Designing a minibinder for H/ACA ribonucleoprotein complex subunit 2

The target is H/ACA ribonucleoprotein complex subunit 2 from leotiomyceta.

Target sequence: MADQSAAWPLADDALQQEILDLVQQCQHYRQLKKGANEATKTLNRGVSELIILAADTNPLSIVLHLPLLSEDKNVPYVYVKSKTALGRACGVSRAVIAASITSNEGSELAGPIRALRDKIERLAI

Starting binder sequence: NEEKKEYKRMLKKYKKQERKKERRYRRYSKKDSEKAKLRAKKIRALLPMVREVIKELEELIAQ

Folding the sequences together gives this model.
């Protein structure tokens, strides 16, 4: 049986709000791919900056290939608590279990994305 | 039948991932850097879930 402690690293409420705010901005700037299949493609193409997963995915094993692939590609990933909240941040009315923030060197979001990645990497320390 | 063939294909894929992550864990565990410690910790969090999926697939195939 899947253990919810496998949803690590899990953002606390403050960090989750920062992540969801950035996801919404990335959607506006077209730097966001929604869904497990699209996230997988961004990782394989080498254009993913950050993977966001929903910890309330049931069973959690549905998204297991994304942390595995992210680790292979050295791309940071983080869980948020609610797939419905992630869906709203992505600009859709349905739940979203996975999303990918994509690279754009010329984007105004490059700095904020880098800062959030650094925060997520420090969660494990 | 076709369901068991698919379960066997998935099982091979996840066992390959398990072996790969175990080798990486050993490699990162030998290093003293904070980056290597983080990598090892991420792998340690993933392995129990991978092993659970493997066990479930083995049970499905055995039925």
């Amino acid at each position: 049986m899947a253990d919810q402690s496998a949803a690590w690293p899990l953002a606390d409420d403050a960090l989750q709000q920062e992540i969801l705010d950035l996801v919404q901005q990335c959607q506006h700037y077209r730097q966001l791919k929604k869904g497990a299949n699209e996230a997988t493609k961004t990782l394989n193409r080498g254009v993913s900056e950050l993977i966001i997963l929903a910890a309330d995915t049931n069973p959690l094993s549905i998204v297991l290939h994304l942390p595995l692939l992210s680790e292979d590609k050295n791309v940071p990933y983080v869980y948020v608590k609610s797939k419905t909240a992630l869906g709203r941040a992505c600009g859709v009315s349905r739940a979203v279990i996975a999303a990918s923030i994509t690279s754009n060197e010329g984007s105004e979001l490059a700095g904020p994305i880098r800062a959030l990645r650094d925060k997520i990497e420090r969660l494990a320390i | 039948n076709e369901e068991k063939k698919e379960y066997k294909r998935m099982l091979k894929k996840y066992k390959k991932q398990e072996r790969k992550k175990e080798r990486r864990y050993r490699r990162y565990s030998k290093k003293d850097s904070e980056k290597a410690k983080l990598r090892a910790k991420k792998i340690r969090a993933l392995l129990p879930m991978v092993r659970e999926v493997i066990k479930e697939l083995e049970e499905l195939i055995a039925q």

All structures and binding outcomes here are computer predictions, not measurements.

Q: What happens when the binder's Lys21 goes to His and Ala45 to Met?

A: The candidate ranks worse than the starting design, which remains the running best. Lys21, in helix 1, forms salt bridges with target Glu71 and Asp72 and a hydrogen bond to the backbone of Leu68. Binder Ala45, in helix 2, rests against target Trp8. A shorter, mostly neutral histidine probably cannot replace the lysine's bonds, but the candidate has no reliable modelled placement to confirm this.

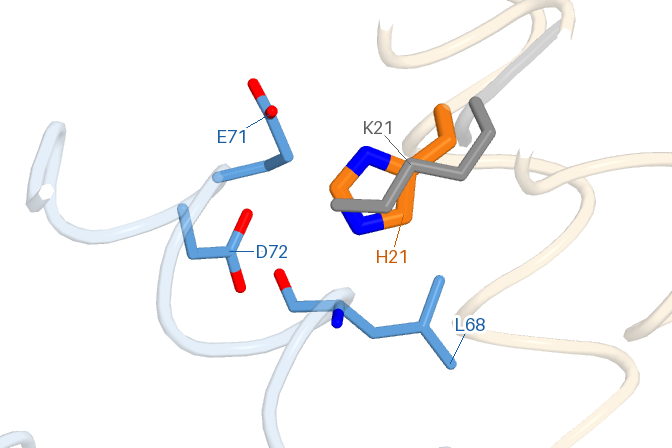
Lys21 to His is shown with the old side chain in gray, the new one in orange, and target Leu68, Glu71 and Asp72 in blue. In every panel, a dashed line is a polar contact in that particular model; only those that persist from model to model count as bonds in the text.

Q: How does the binder fare with Gln17 to Lys and Lys20 to Tyr?

A: Predicted affinity decreases sharply. In helix 1 of the running best, Gln17 lies against target Leu68 and Lys20 pairs with target Asp72. Tyrosine cannot form that salt bridge, although the new binding arrangement is uncertain and either replacement could be responsible.

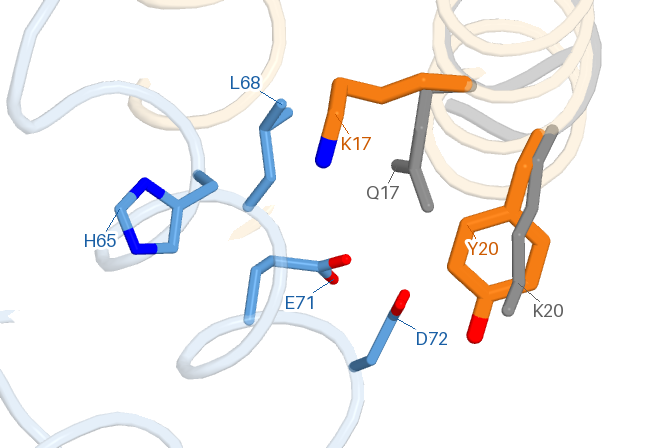
Gln17 to Lys and Lys20 to Tyr are overlaid on the earlier pose, near target His65, Leu68, Glu71 and Asp72.

Q: What if Gln17 to Lys comes with Ile43 to Arg instead?

A: This candidate ranks far worse than the running best. Binder Ile43, in helix 2, contacts target Glu71. Arginine might seem a natural partner for that acid, yet no dependable complex emerges. The shared Lys17 is a suspect, but neither candidate isolates it.

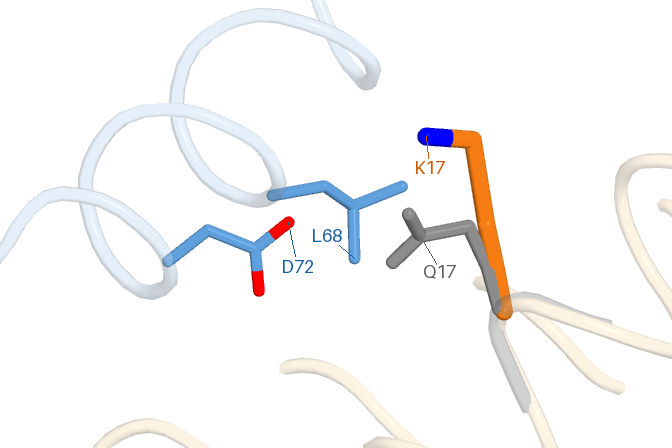
Gln17 to Lys is overlaid on the earlier pose, beside target Leu68 and Asp72.

Q: What follows from Lys42 to Val and Leu46 to Val in the binder's helix 2?

A: The predicted effect is strongly negative. Lys42 leans on target Trp8, and Leu46 on target Pro67 and Glu71. Valine is shorter and less suited to helices, so reach or helix stability may suffer, though the new contacts cannot be assigned.

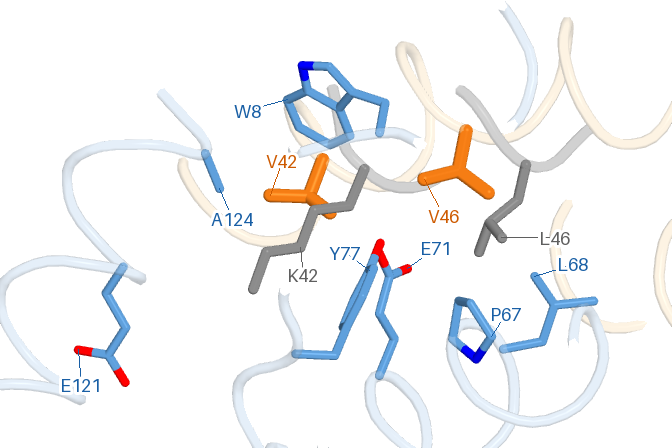
Lys42 to Val and Leu46 to Val appear with target residues including Trp8, Pro67, Leu68 and Glu71.

Q: What about the binder replacements Leu38 to Thr and Glu56 to Ile?

A: The candidate is expected to be a much weaker binder. Both sit in helix 2, where Leu38 meets target Glu121 and Ala124, while Glu56 has no lasting target contact. Small, polar threonine may cover that patch poorly, but the geometry is unresolved and Ile56 may also matter.

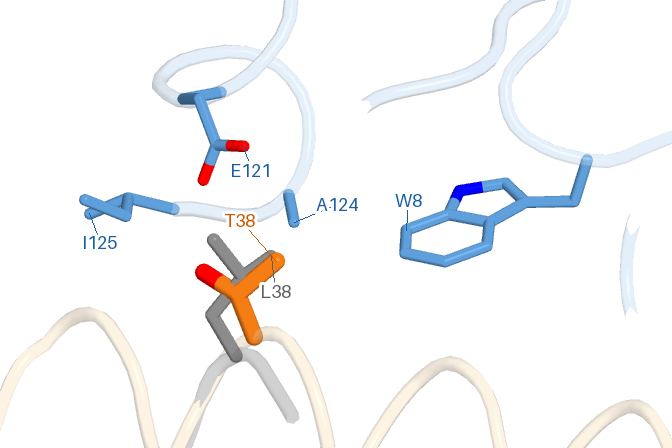
Leu38 to Thr is overlaid on the earlier pose, with target Trp8, Glu121, Ala124 and Ile125.

Q: How does the binder respond to Lys21 to His with Lys42 to Phe?

A: Predicted affinity decreases. Phenylalanine could in principle stack on target Trp8, which Lys42 touches, but the candidate is not placed with confidence. Losing the salt bridges from Lys21 to target Glu71 and Asp72 is again a plausible cost.

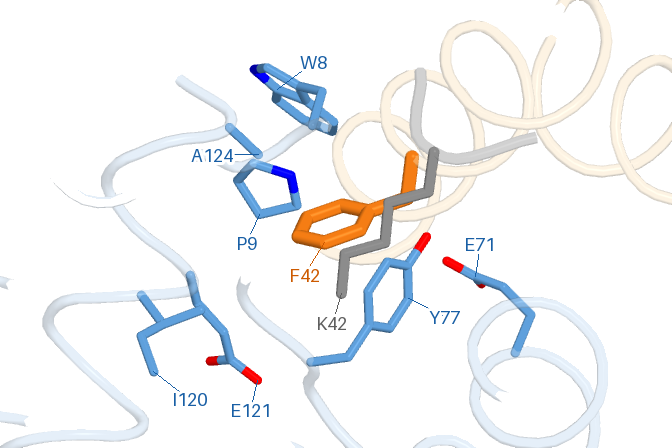
Lys42 to Phe is shown among target residues including Trp8, Glu71, Tyr77 and Ala124.

Q: What does the binder's Ala45 to His do alone?

A: Predicted affinity increases greatly, and this candidate becomes the running best. Both side chains contact target Trp8. The partner is unchanged, so the likely explanation is that a flat imidazole ring covers the tryptophan more fully than a methyl group can.

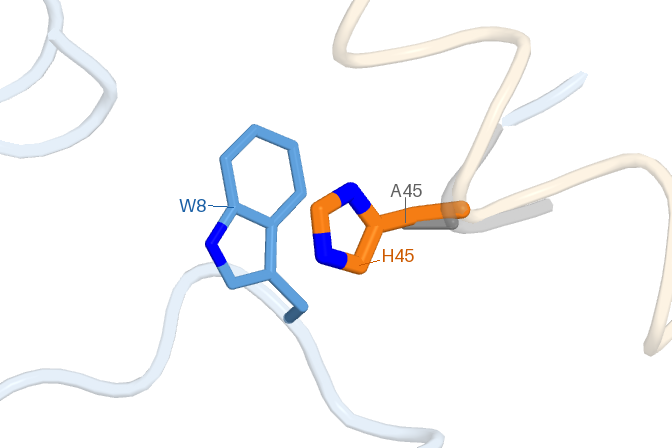
Ala45 to His is shown beside target Trp8.

Q: With His45 in place, what comes of the binder's Leu38 to Arg and Lys42 to Ile?

A: The candidate ranks better, and both replacements are carried forward. Arg38 keeps the contacts with target Glu121 and Ala124 and also reaches Ile125. Ile42 holds target Trp8 and Tyr77, both touched by Lys42 at this stage, and adds Glu71. This broader packing may outweigh the hydrogen bonds lost by binder Gln17 and Lys41, but neither replacement can be credited alone.

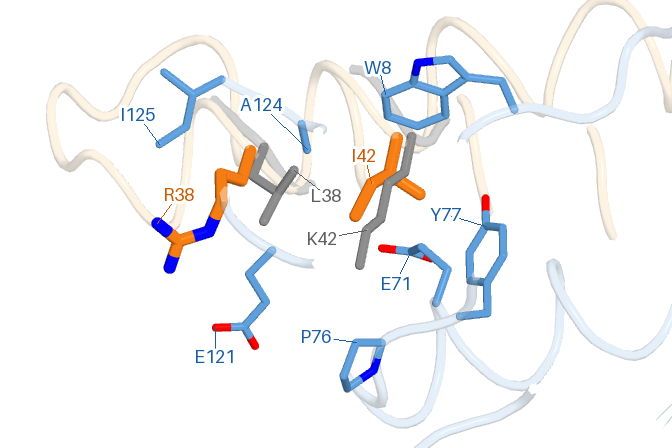
Leu38 to Arg and Lys42 to Ile appear with target residues including Trp8, Glu71, Tyr77, Glu121, Ala124 and Ile125.

Q: What is the effect of Lys41 to Ile and Ile43 to Lys in the binder?

A: The pair is computed to be highly unfavorable. Ile41, in helix 2, still touches target Trp8 and Ala124 but lacks the lysine's hydrogen bond to the backbone of target Ile125. Lys43 gives up the packing against target Glu71 and finds no stable partner. The binder also shifts, and its Arg38 leaves target Glu121 and Ala124.

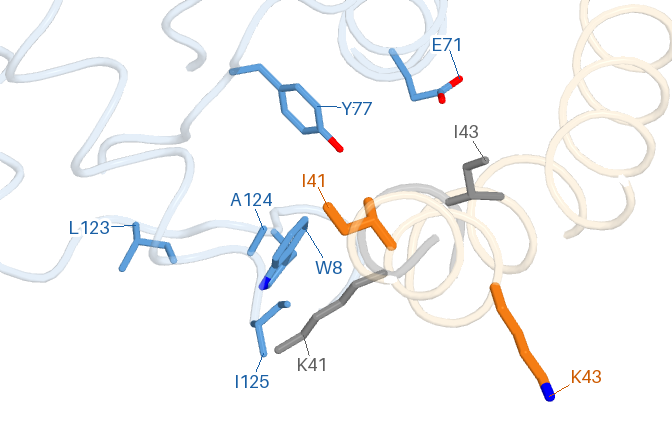
Lys41 to Ile and Ile43 to Lys are drawn with target residues including Trp8, Glu71, Ala124 and Ile125.

Q: How do the binder's Arg24 to Lys and Ile42 to Asn compare with the running best?

A: Together they rank far worse. Arg24, in helix 1, grips target Glu71 through packing, a salt bridge and a backbone hydrogen bond, and also bonds to target Asn74. Lys24 pairs only with target Asp72. Asn42 trades packing against target Trp8, Glu71 and Tyr77 for hydrogen bonds to the first two, perhaps a poor exchange beside aromatic rings.

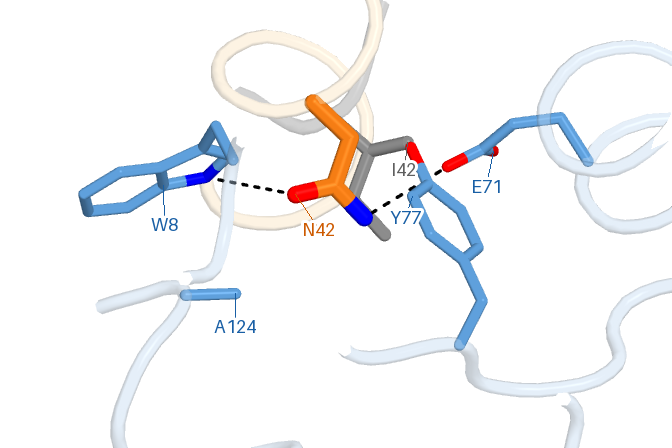
Ile42 to Asn is shown with target Trp8, Glu71, Tyr77 and Ala124.

Q: What happens with only the binder's Ile43 to Asn?

A: Predicted affinity decreases steeply. Packing against target Glu71 becomes a hydrogen bond, and binder Lys21 loses its hold on target Leu68. New salt bridges from binder Arg24 and Arg39 apparently do not compensate. Position 43 seems to need nonpolar bulk despite its acidic neighbor, which also fits the arginine and lysine candidates.

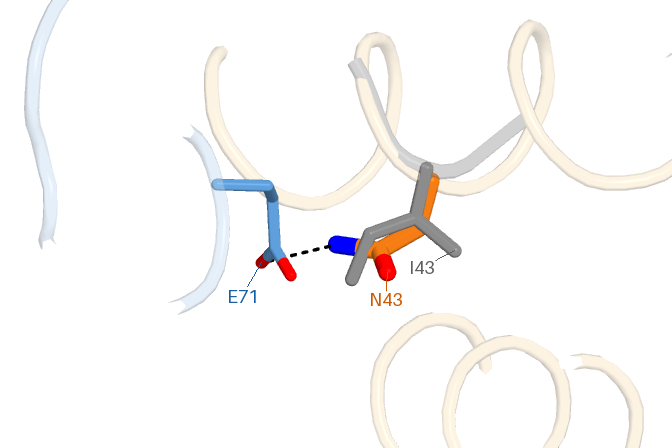
Ile43 to Asn is shown next to target Glu71.

Q: Where do Arg24 to His and Arg39 to Asn leave the binder?

A: It is expected to be a weaker binder. His24 hydrogen bonds to target Glu71 but lacks the arginine's salt bridge and its bond to target Asn74. In helix 2, Asn39 only grazes Asn74, to which Arg39 hydrogen bonds. Both replacements give up length and positive charge, which probably matter near the target's acids.

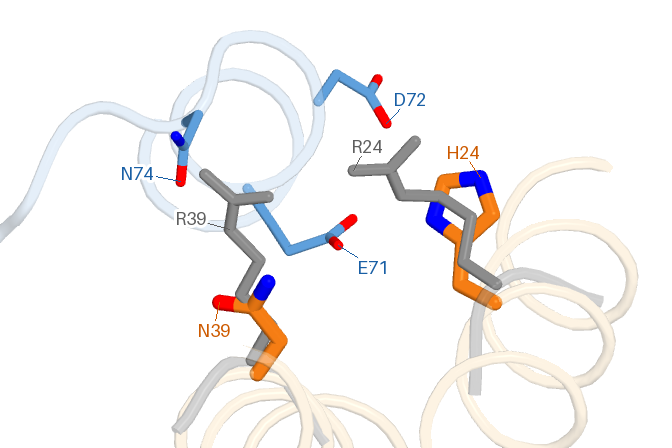
Arg24 to His and Arg39 to Asn appear with target Glu71, Asp72 and Asn74.

Q: What results from the binder's Tyr28 to Ala and Arg38 to Tyr?

A: Predicted affinity is about unchanged, and the running best stays. Tyr28, in helix 1, only brushes target Glu71 and Asn74, so alanine has little contact to lose. Tyr38 covers target Glu121, Ala124 and Ile125 as arginine does, suggesting that size matters more than charge there.

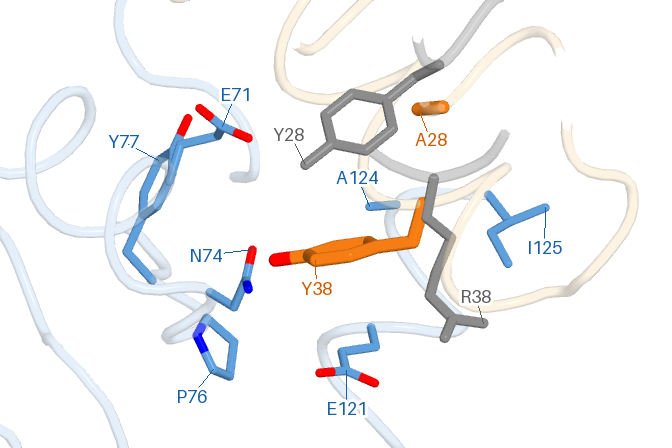
Tyr28 to Ala and Arg38 to Tyr are drawn with target residues including Glu71, Asn74, Glu121, Ala124 and Ile125.

Q: What do Lys13 to Tyr and Arg39 to Lys do to the binder?

A: The predicted effect is positive, and both join the running best. In helix 1, Tyr13 lightly touches target His65 and Leu68, where Lys13 has no stable contact. Lys39 keeps a hydrogen bond to target Asn74 and adds a salt bridge and a backbone hydrogen bond with target Glu71. Binder Arg24 gives up its own bond to that backbone and pairs with target Asp72. This rearranged network may explain the gain, though neither replacement is tested alone.

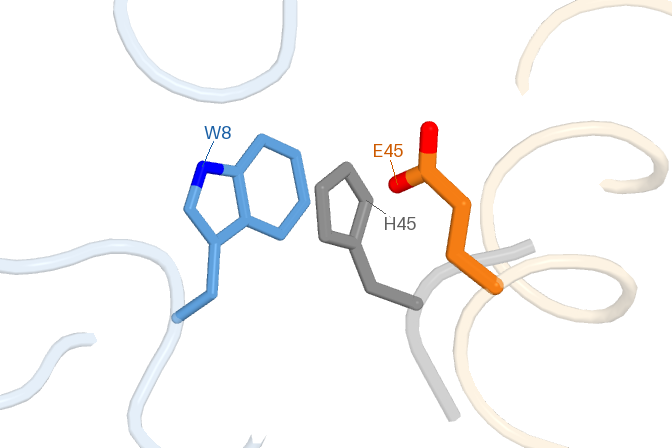
His45 to Glu is shown beside target Trp8.

Q: What happens if the binder's His45 goes back to Ala?

A: The candidate ranks worse, so His45 stays. Alanine still touches target Trp8, but binder Glu34 loses contact with target Ile125, and binder Leu46 with target Glu71. A candidate tried just before the Tyr13 and Lys39 pair, His45 to Glu, ranks far worse than its running best and has no reliable placement. Both results suggest that a ring suits Trp8 better than a methyl group or an acid.

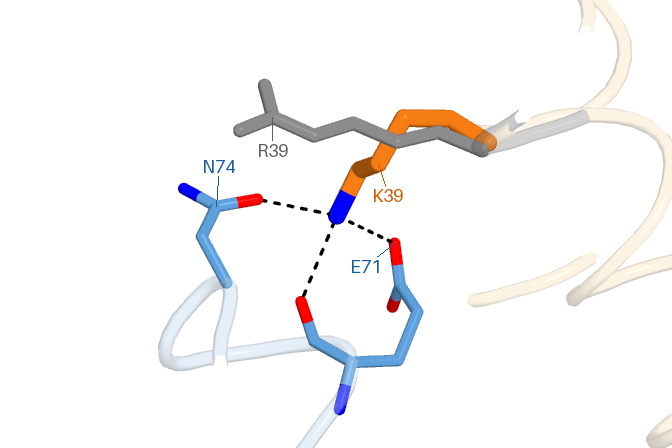
Arg39 to Lys is shown with target Glu71 and Asn74.



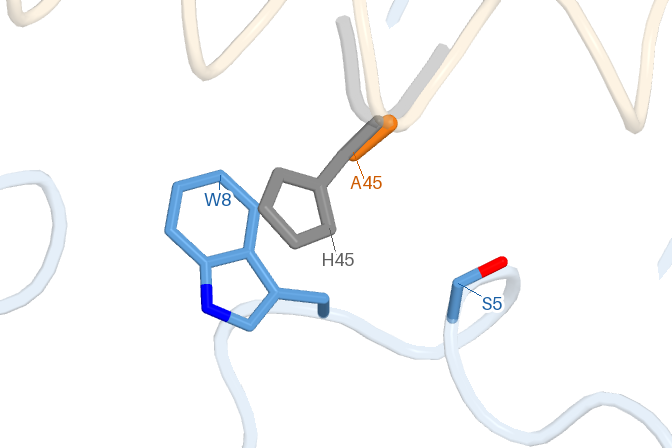
His45 to Ala is shown with target Ser5 and Trp8.

The overall best design carries Lys13 to Tyr, Leu38 to Arg, Arg39 to Lys, Lys42 to Ile and Ala45 to His. It ranks far better than the start, and its interface is predicted with confidence.

Final binder sequence: NEEKKEYKRMLKYYKKQERKKERRYRRYSKKDSEKAKRKAKIIRHLLPMVREVIKELEELIAQ

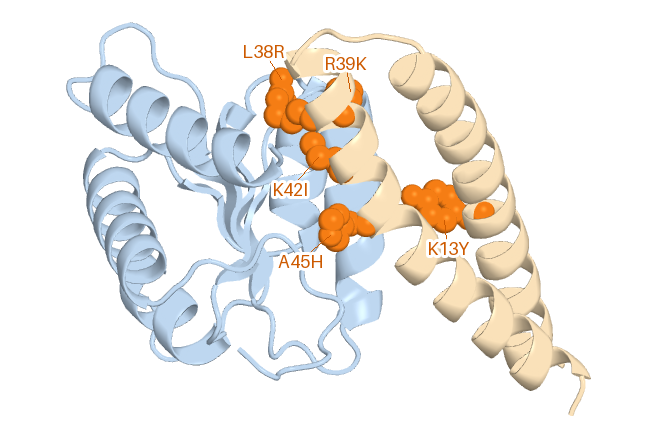
The final complex shows the target in pale blue and the binder in pale orange, with side chains that differ from the start as orange spheres.

The predictions favor a binder that surrounds target Trp8. Histidine at binder position 45 has the clearest support, while alanine and especially glutamate do worse. Alongside it, the favored design has nonpolar Ile42, Lys41 reaching the backbone of target Ile125, and a large side chain at 38.

Around target Glu71, Asp72 and Asn74, the predictions favor long, positive side chains at binder positions 20, 21, 24 and 39, although that evidence comes from paired replacements. Position 43 is the exception and prefers isoleucine. Binder Tyr14, Gln17, Leu46, Met49 and Val50 cover the target's nonpolar stretch of Leu60, Leu64, Pro67 and Leu68. The predictions argue against swapping the positive side chains for neutral ones, and against trading the packing at 42 or 43 for hydrogen bonds.